# Mutating an antibody against 2-iminobutanoate/2-iminopropanoate deaminase

Target sequence: MSSLIRKVITAAKNPRPIGPYSHAVLVDRTMYISGQVGLDPSSGKLVPGGVAEEAKQALTNMFEILKAAGCDFTNVVKTTVFLTDMNDFGTVNEVYKQFFKSDFPARSAYQVAALPIGAHVEIEAIAVQGPLTTASL

Starting antibody Fv: VH: EVQLVQSGAEVKKPGASVKVSCKASGYNLIVFIMHWVRQAPGQGLEWIGGIQALESFTIYRRKFQGRVTMTADTSTSTVYMELSSLRSEDTAVYYCARERSIALAYWGQGTLVTVSS VL: DVQVTQSPSSLSASVGDRVTITCRSSQSVTKFSDTDALSWYLHKPGKAPQLLIYEATTRASGVPDRFSGSGSGTDFTLTISSLQPEDFATYYCMQLYGDTFTFGQGTKVEIK

Predicted structure:
Amino acid sequence: MSSLIRKVITAAKNPRPIGPYSHAVLVDRTMYISGQVGLDPSSGKLVPGGVAEEAKQALTNMFEILKAAGCDFTNVVKTTVFLTDMNDFGTVNEVYKQFFKSDFPARSAYQVAALPIGAHVEIEAIAVQGPLTTASL
Amino acid sequence: EVQLVQSGAEVKKPGASVKVSCKASGYNLIVFIMHWVRQAPGQGLEWIGGIQALESFTIYRRKFQGRVTMTADTSTSTVYMELSSLRSEDTAVYYCARERSIALAYWGQGTLVTVSS
Amino acid sequence: DVQVTQSPSSLSASVGDRVTITCRSSQSVTKFSDTDALSWYLHKPGKAPQLLIYEATTRASGVPDRFSGSGSGTDFTLTISSLQPEDFATYYCMQLYGDTFTFGQGTKVEIK
Repeated sequence: MSSLIRKVITAAKNPRPIGPYSHAVLVDRTMYISGQVGLDPSSGKLVPGGVAEEAKQALTNMFEILKAAGCDFTNVVKTTVFLTDMNDFGTVNEVYKQFFKSDFPARSAYQVAALPIGAHVEIEAIAVQGPLTTASL
Repeated sequence: EVQLVQSGAEVKKPGASVKVSCKASGYNLIVFIMHWVRQAPGQGLEWIGGIQALESFTIYRRKFQGRVTMTADTSTSTVYMELSSLRSEDTAVYYCARERSIALAYWGQGTLVTVSS
Repeated sequence: DVQVTQSPSSLSASVGDRVTITCRSSQSVTKFSDTDALSWYLHKPGKAPQLLIYEATTRASGVPDRFSGSGSGTDFTLTISSLQPEDFATYYCMQLYGDTFTFGQGTKVEIK
């Protein structure tokens, strides 16, 4: 039985990790994507403008990781949305719908005590490299 | 605007240590890797290592392992490189440089370290 | 250790010449998706190095379009399509292998 190949995926435009984590890990066709916050990739600072702008930037940073693996948001099958305040879920959801338009991923959302760099939202994902065909059964 | 300002020139005797500073502004120091590069007279550029303060991680080129220590003070946005057991071959201009897009996009002005008897 | 060799070590050229510098690595450059982690720098005495090309082919902001990068894997090329007076300098490639960077030995471009 041959072993599976584990690939580390790194988005060059995002800050390169040298600590004990990767932007994403791809095994077979399944990619496990680290949680993204609203970090400006050029300055490393949290984007201003509140949780909506943070969500937009977090998903933009995620796109760089998806692109590095030949994927886009239609390859995402699972997301987890971390919030510091559940009252923000509606606002974040309006941004989320701009990126996930059909064939929606499975999703969990919940409140946490704190997020890195003082972020108010963090989004992680699982993607499957394409092509994918959607079945109606 | 990203700016990297280094400490001034140093003269050291063989066997001593030198600690060069690099004060960063215009970005979040702890998120990006700061690198150190040197150039000895008549030689090319040589990468020494890098530090990422968020994870407290350092990477050193093998030939410097055991002689170099990189640290960060996030409260002052300053990175330090200390090179010990100095030899005359360590005479060089030392640069700090910040990584962006897997390249050294921003550079300090350089610090001349002279090691002489 | 990774060996990174530039060719030529030096060259003499006139303003307006096309200049080609090659960079060869003993190990394949670390690849991020479909891009290679290789960059090119210009260095003049008394000044800090200046980034010209990153990801093998992408020009850094403010770098004139006469500079271009090409290649993949172990073999890379910097091309200056029409040499200008300010381009007389030493050029370095730098690659990532694993988590460590290695510079080439440099190529000095001198006025003929």

The site on the target, 2-iminobutanoate/2-iminopropanoate deaminase, comprises a strand (K7 to T10), loop residues between A12 and Y21 and between L39 and K45, and A68 on a helix. Antibody residues are marked HC (heavy chain) or LC (light chain) and numbered sequentially along each chain; unmarked residues are the target's.

Every structure and outcome here comes from computation, and none has been measured. Each variant is compared with the template, the best design so far.

## 1. HC R98N

HC R98 hydrogen-bonds to the backbone of S42. What happens with a shorter, neutral asparagine?

Prediction: The variant scores level with the template, which stays. HC N98 makes no lasting contact, but HC R100 picks up a bond to the S42 backbone, which may compensate.

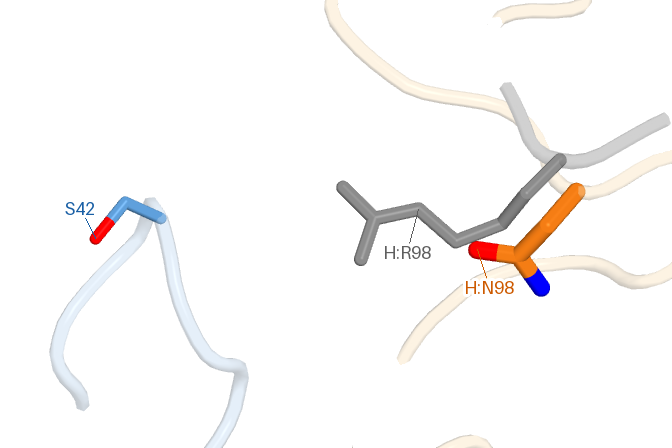
HC R98N beside S42, with the old side chain gray, the new one orange and the target blue. Dashes in these pictures mark polar contacts in a single prediction; the text goes by what most predictions agree on, which may be fewer bonds.

## 2. HC H35W

HC H35, in CDR-H1, only grazes R16. How does a much larger ring fare?

Prediction: The modelled interface deteriorates, and the mutation is dropped. Tryptophan may crowd its neighbours, though no reliable structure emerges to show it.

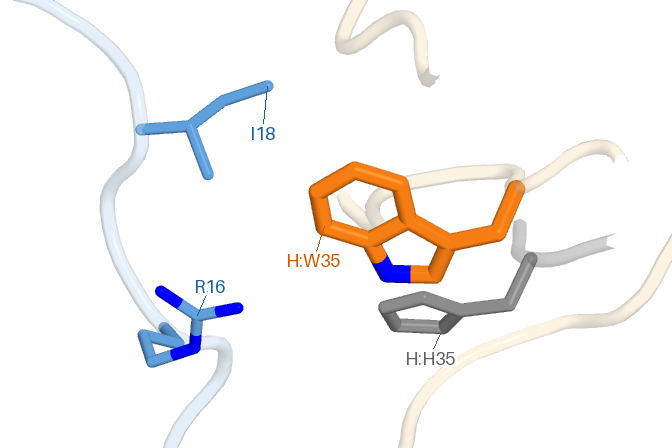
HC H35W with R16 and I18.

## 3. HC I33L

HC I33, in CDR-H1, rests against R16 and I18. Does a swap to its isomer leucine matter?

Prediction: The variant comes out far behind and is discarded. Its placement is uncertain, but since both residues are hydrophobic, shape is probably what matters.

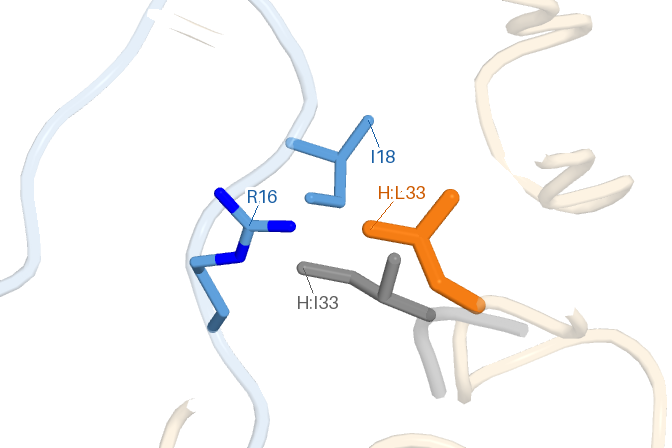
HC I33L with R16 and I18.

## 4. HC I33Q

What if the same isoleucine, against R16 and I18, becomes polar glutamine?

Prediction: This also scores far below the template, with no dependable geometry. Together the two variants suggest a need for isoleucine's compact, beta-branched shape, and HC I33 stays.

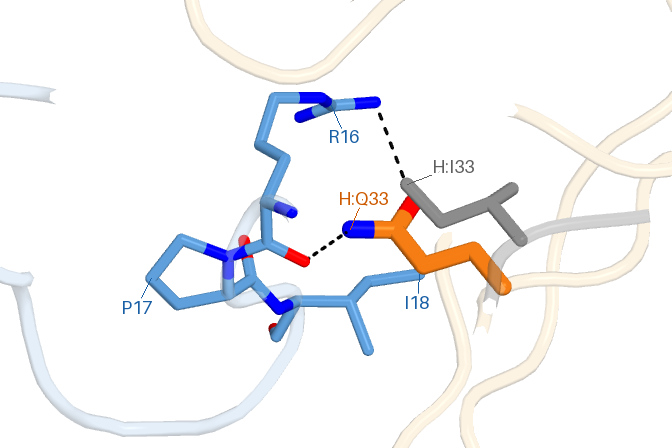
HC I33Q with R16, P17 and I18.

## 5. LC E55D

LC E55, in CDR-L2, lightly brushes A12. What follows from keeping the charge but removing one carbon?

Prediction: The modelled interface deteriorates sharply, so glutamate remains. The complex cannot be placed with confidence, and the faint original contact does not explain the loss.

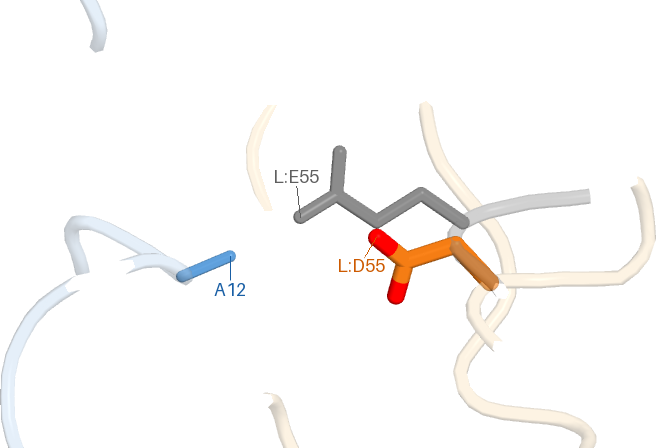
LC E55D beside A12.

## 6. HC F57S

HC F57, in CDR-H2, lies across I18, G19 and P20. What does a small serine do here?

Prediction: The variant scores far above the template and replaces it. HC S57 touches only I18, but HC Q52 now meets P17 and hydrogen-bonds to the backbone of R16 and I18. Removing the ring plausibly lets that glutamine reach the loop's exposed backbone.

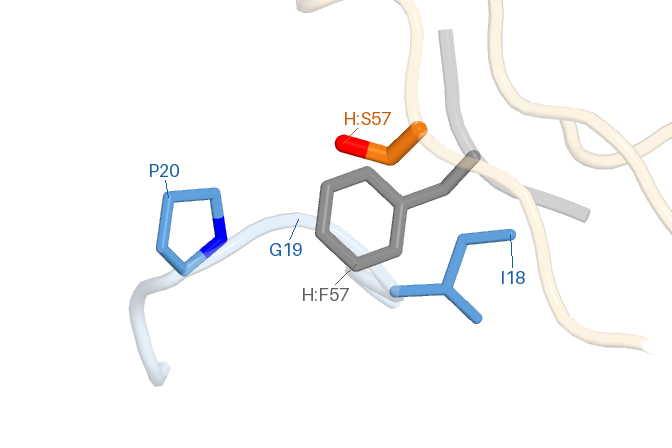
HC F57S with I18, G19 and P20.

## 7. HC V31I + HC S57M + HC T58L

HC V31 nestles against P15, L39 and G44, while HC S57 touches I18 and HC T58 skims it. What if all three grow?

Prediction: The variant falls far behind and is set aside. Added bulk may be responsible, but the structure is uncertain and no single mutation can be blamed.

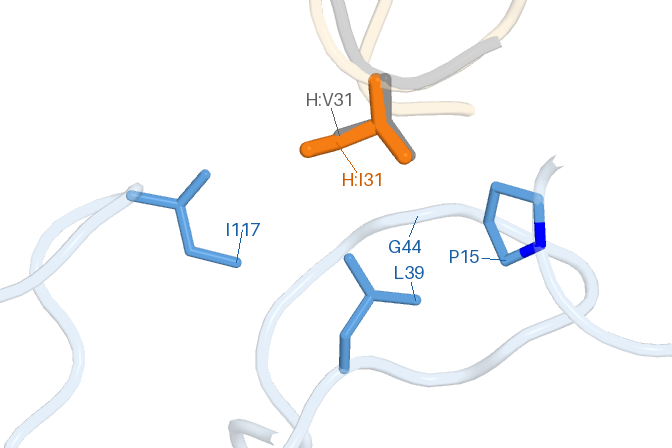
HC V31I with P15, L39, G44 and I117.

## 8. HC N28Q + HC Q52E + HC E55L

HC N28 bonds to the backbone of S43 and G44, HC Q52 to that of R16 and I18, and HC E55 leans on Y21. How do a longer amide, an acid and a leucine compare?

Prediction: They score far below the template, which stands. HC Q28 keeps the S43 bond but loses the one to G44. HC E52 trades its backbone bonds for a bond to Y21, and HC L55 contacts P20 and Y21. The lost backbone bonds are a likely cost; glutamate lacks glutamine's hydrogen-bond donor.

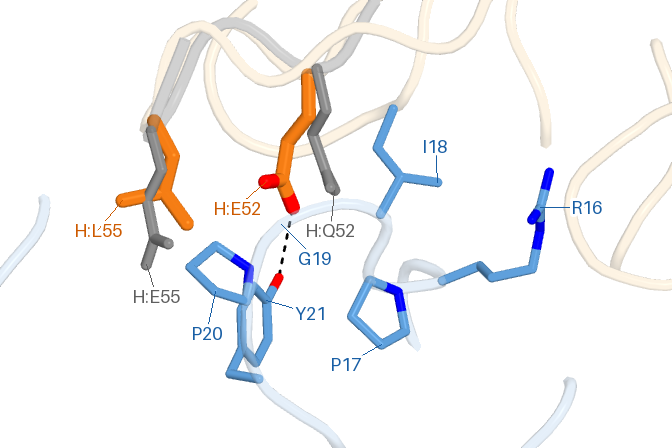
HC Q52E + HC E55L with the loop from R16 to Y21.

## 9. HC I33P + HC S57F + HC I102L

HC I33 contacts R16 and I18, HC S57 contacts I18, and HC I102 contacts A12 and R16. What comes of changing them together?

Prediction: The modelled interface deteriorates greatly, and nothing is kept. No trustworthy arrangement emerges. Earlier variants cast suspicion on HC positions 33 and 57, while the effect of HC I102L is unknown.

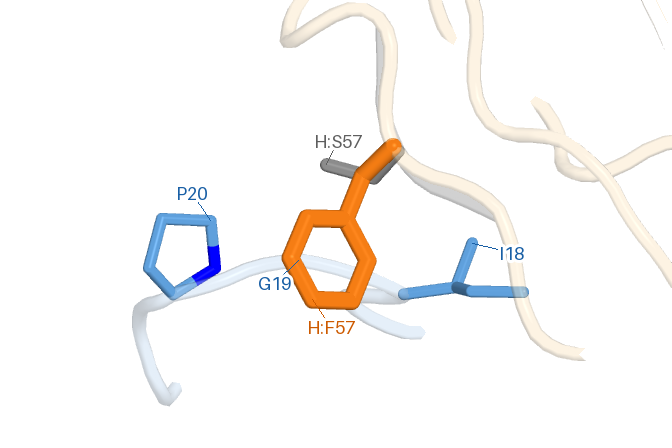
HC S57F with I18, G19 and P20.

## 10. HC S57F + HC R100Q + LC K31E

HC S57 touches I18, HC R100 rests on S42, and LC K31 has no stable partner. What if the ring returns and both positive charges go?

Prediction: The variant comes out behind, leaving the template unchanged. HC F57 again covers I18 to P20, HC Q100 only grazes the target, and LC E31 stays unengaged. LC T35 and LC E55 gain contacts, but HC Q52 loses its R16 bond and P17 contact, consistent with the ring hindering it.

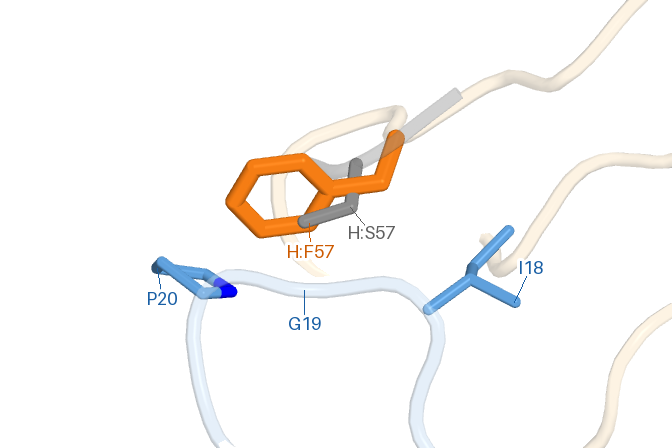
HC S57F beside I18, G19 and P20.

## 11. HC S56D + LC T30S + LC D99N

HC S56 and LC T30 make no persistent contact, and LC D99, in CDR-L3, scarcely reaches R16. Do mutations at such positions register?

Prediction: The modelled interface improves, and this becomes the template. LC N99 hydrogen-bonds to R16, while HC I102 loses its contact with that arginine. The other two mutated residues remain off the target, so the new bond is a plausible cause, though it is not tested alone.

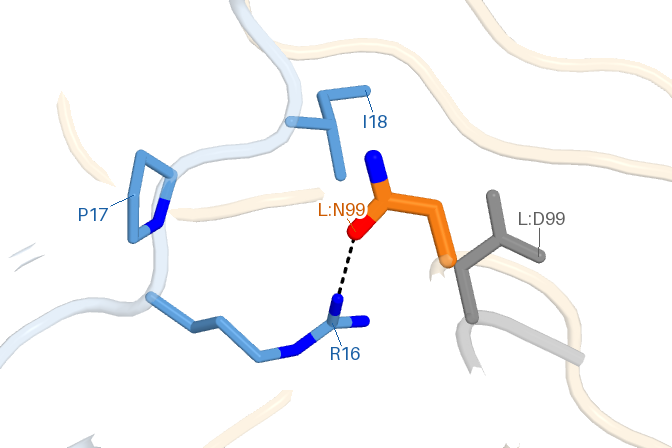
LC D99N with R16, P17 and I18.

## 12. HC Y27K + HC R98Q + HC R100L

HC Y27 sits against S43, while HC R100 contacts S42 and HC R98 now just brushes it. How does this target loop take to new partners?

Prediction: The variant scores far below the template and is dropped. HC K27 touches S43 and bonds to the S42 backbone, but HC Q98 and HC L100 make little or no contact. HC N28 loses its bonds to S43 and G44, which probably outweighs the gain.

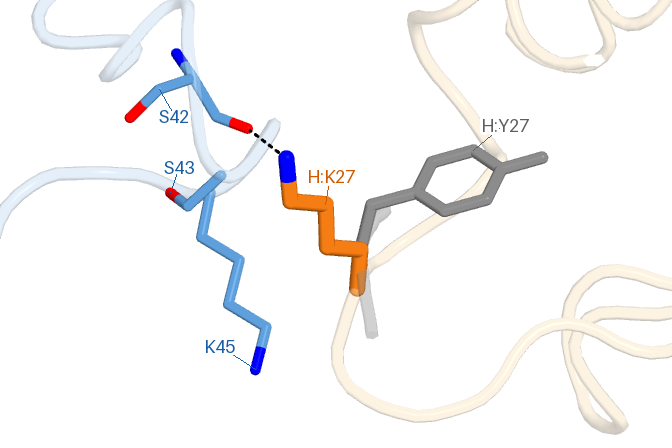
HC Y27K with S42, S43 and K45.

## 13. HC E55D

HC E55, in CDR-H2, leans on Y21. What does shortening this acid do?

Prediction: The result is roughly a tie, and the template stays. HC D55 merely skims G19, P20 and Y21, suggesting that the original contact contributes little.

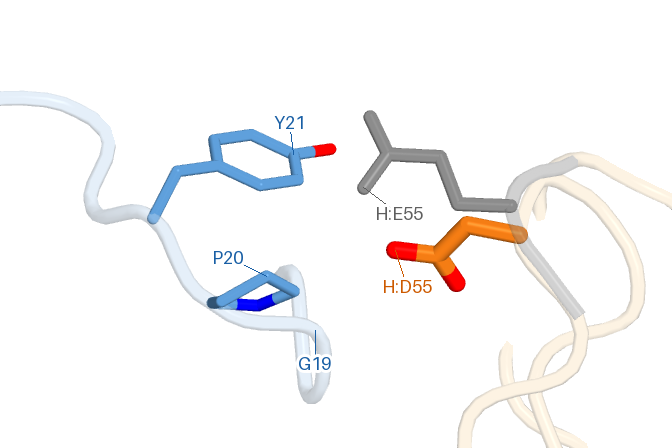
HC E55D with G19, P20 and Y21.

## 14. HC S101Y + LC D34T

HC S101, in CDR-H3, hardly reaches A12. LC D34, in CDR-L1, forms a salt bridge with K7 and touches A68. What happens when a ring is added and the charge removed?

Prediction: The variant comes out ahead and is carried forward. HC Y101 lies against K13, and LC T34 gives up the salt bridge but bonds to the A68 backbone. An aromatic ring suits lysine's long carbon chain, and threonine's hydroxyl suits exposed backbone, so either or both may help.

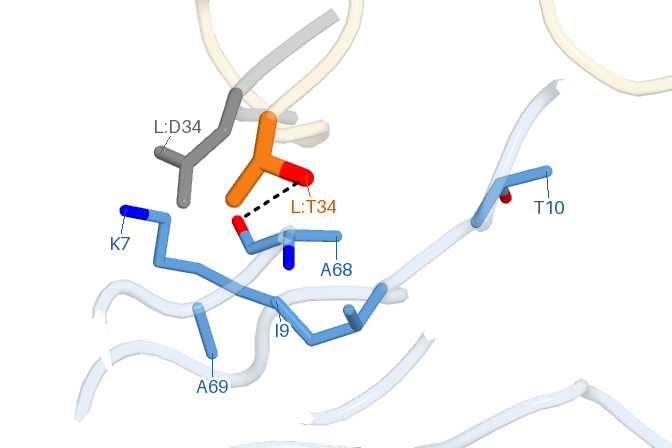
LC D34T with K7, I9, T10, A68 and A69.

## What this target wants

The best design carries HC S56D + HC F57S + HC S101Y + LC T30S + LC D34T + LC D99N. It scores far above the start, with a confidently predicted interface.

Final sequence: VH: EVQLVQSGAEVKKPGASVKVSCKASGYNLIVFIMHWVRQAPGQGLEWIGGIQALEDSTIYRRKFQGRVTMTADTSTSTVYMELSSLRSEDTAVYYCARERYIALAYWGQGTLVTVSS VL: DVQVTQSPSSLSASVGDRVTITCRSSQSVSKFSTTDALSWYLHKPGKAPQLLIYEATTRASGVPDRFSGSGSGTDFTLTISSLQPEDFATYYCMQLYGNTFTFGQGTKVEIK

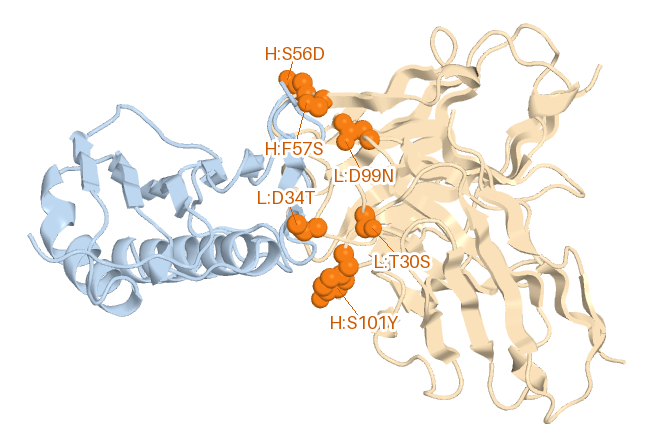
The final complex, with the target pale blue, the antibody pale orange and the mutated side chains as orange spheres.

The predictions favor polar side chains that reach the target's backbone: amides at HC 28 for G44 and at HC 52 for R16 and I18. The clearest single gain comes from a small serine at HC 57, which appears to give HC Q52 room.

They also favor isoleucine at HC 33, against R16 and I18, and full-length glutamate at LC 55. In the best model, HC V31 and HC F32 supply nonpolar surface for P15, while R16 meets an acid at HC 99, an amide at LC 99 and leucine at LC 96. Tyrosine at HC 101 and threonine at LC 34 are supported only as a pair.

The predictions disfavor bulky rings at HC 35 and HC 57, and combinations that break the backbone bonds of HC N28 or HC Q52. Even conservative swaps deserve caution: glutamate to aspartate is tolerated at HC 55 but carries a large predicted cost at LC 55.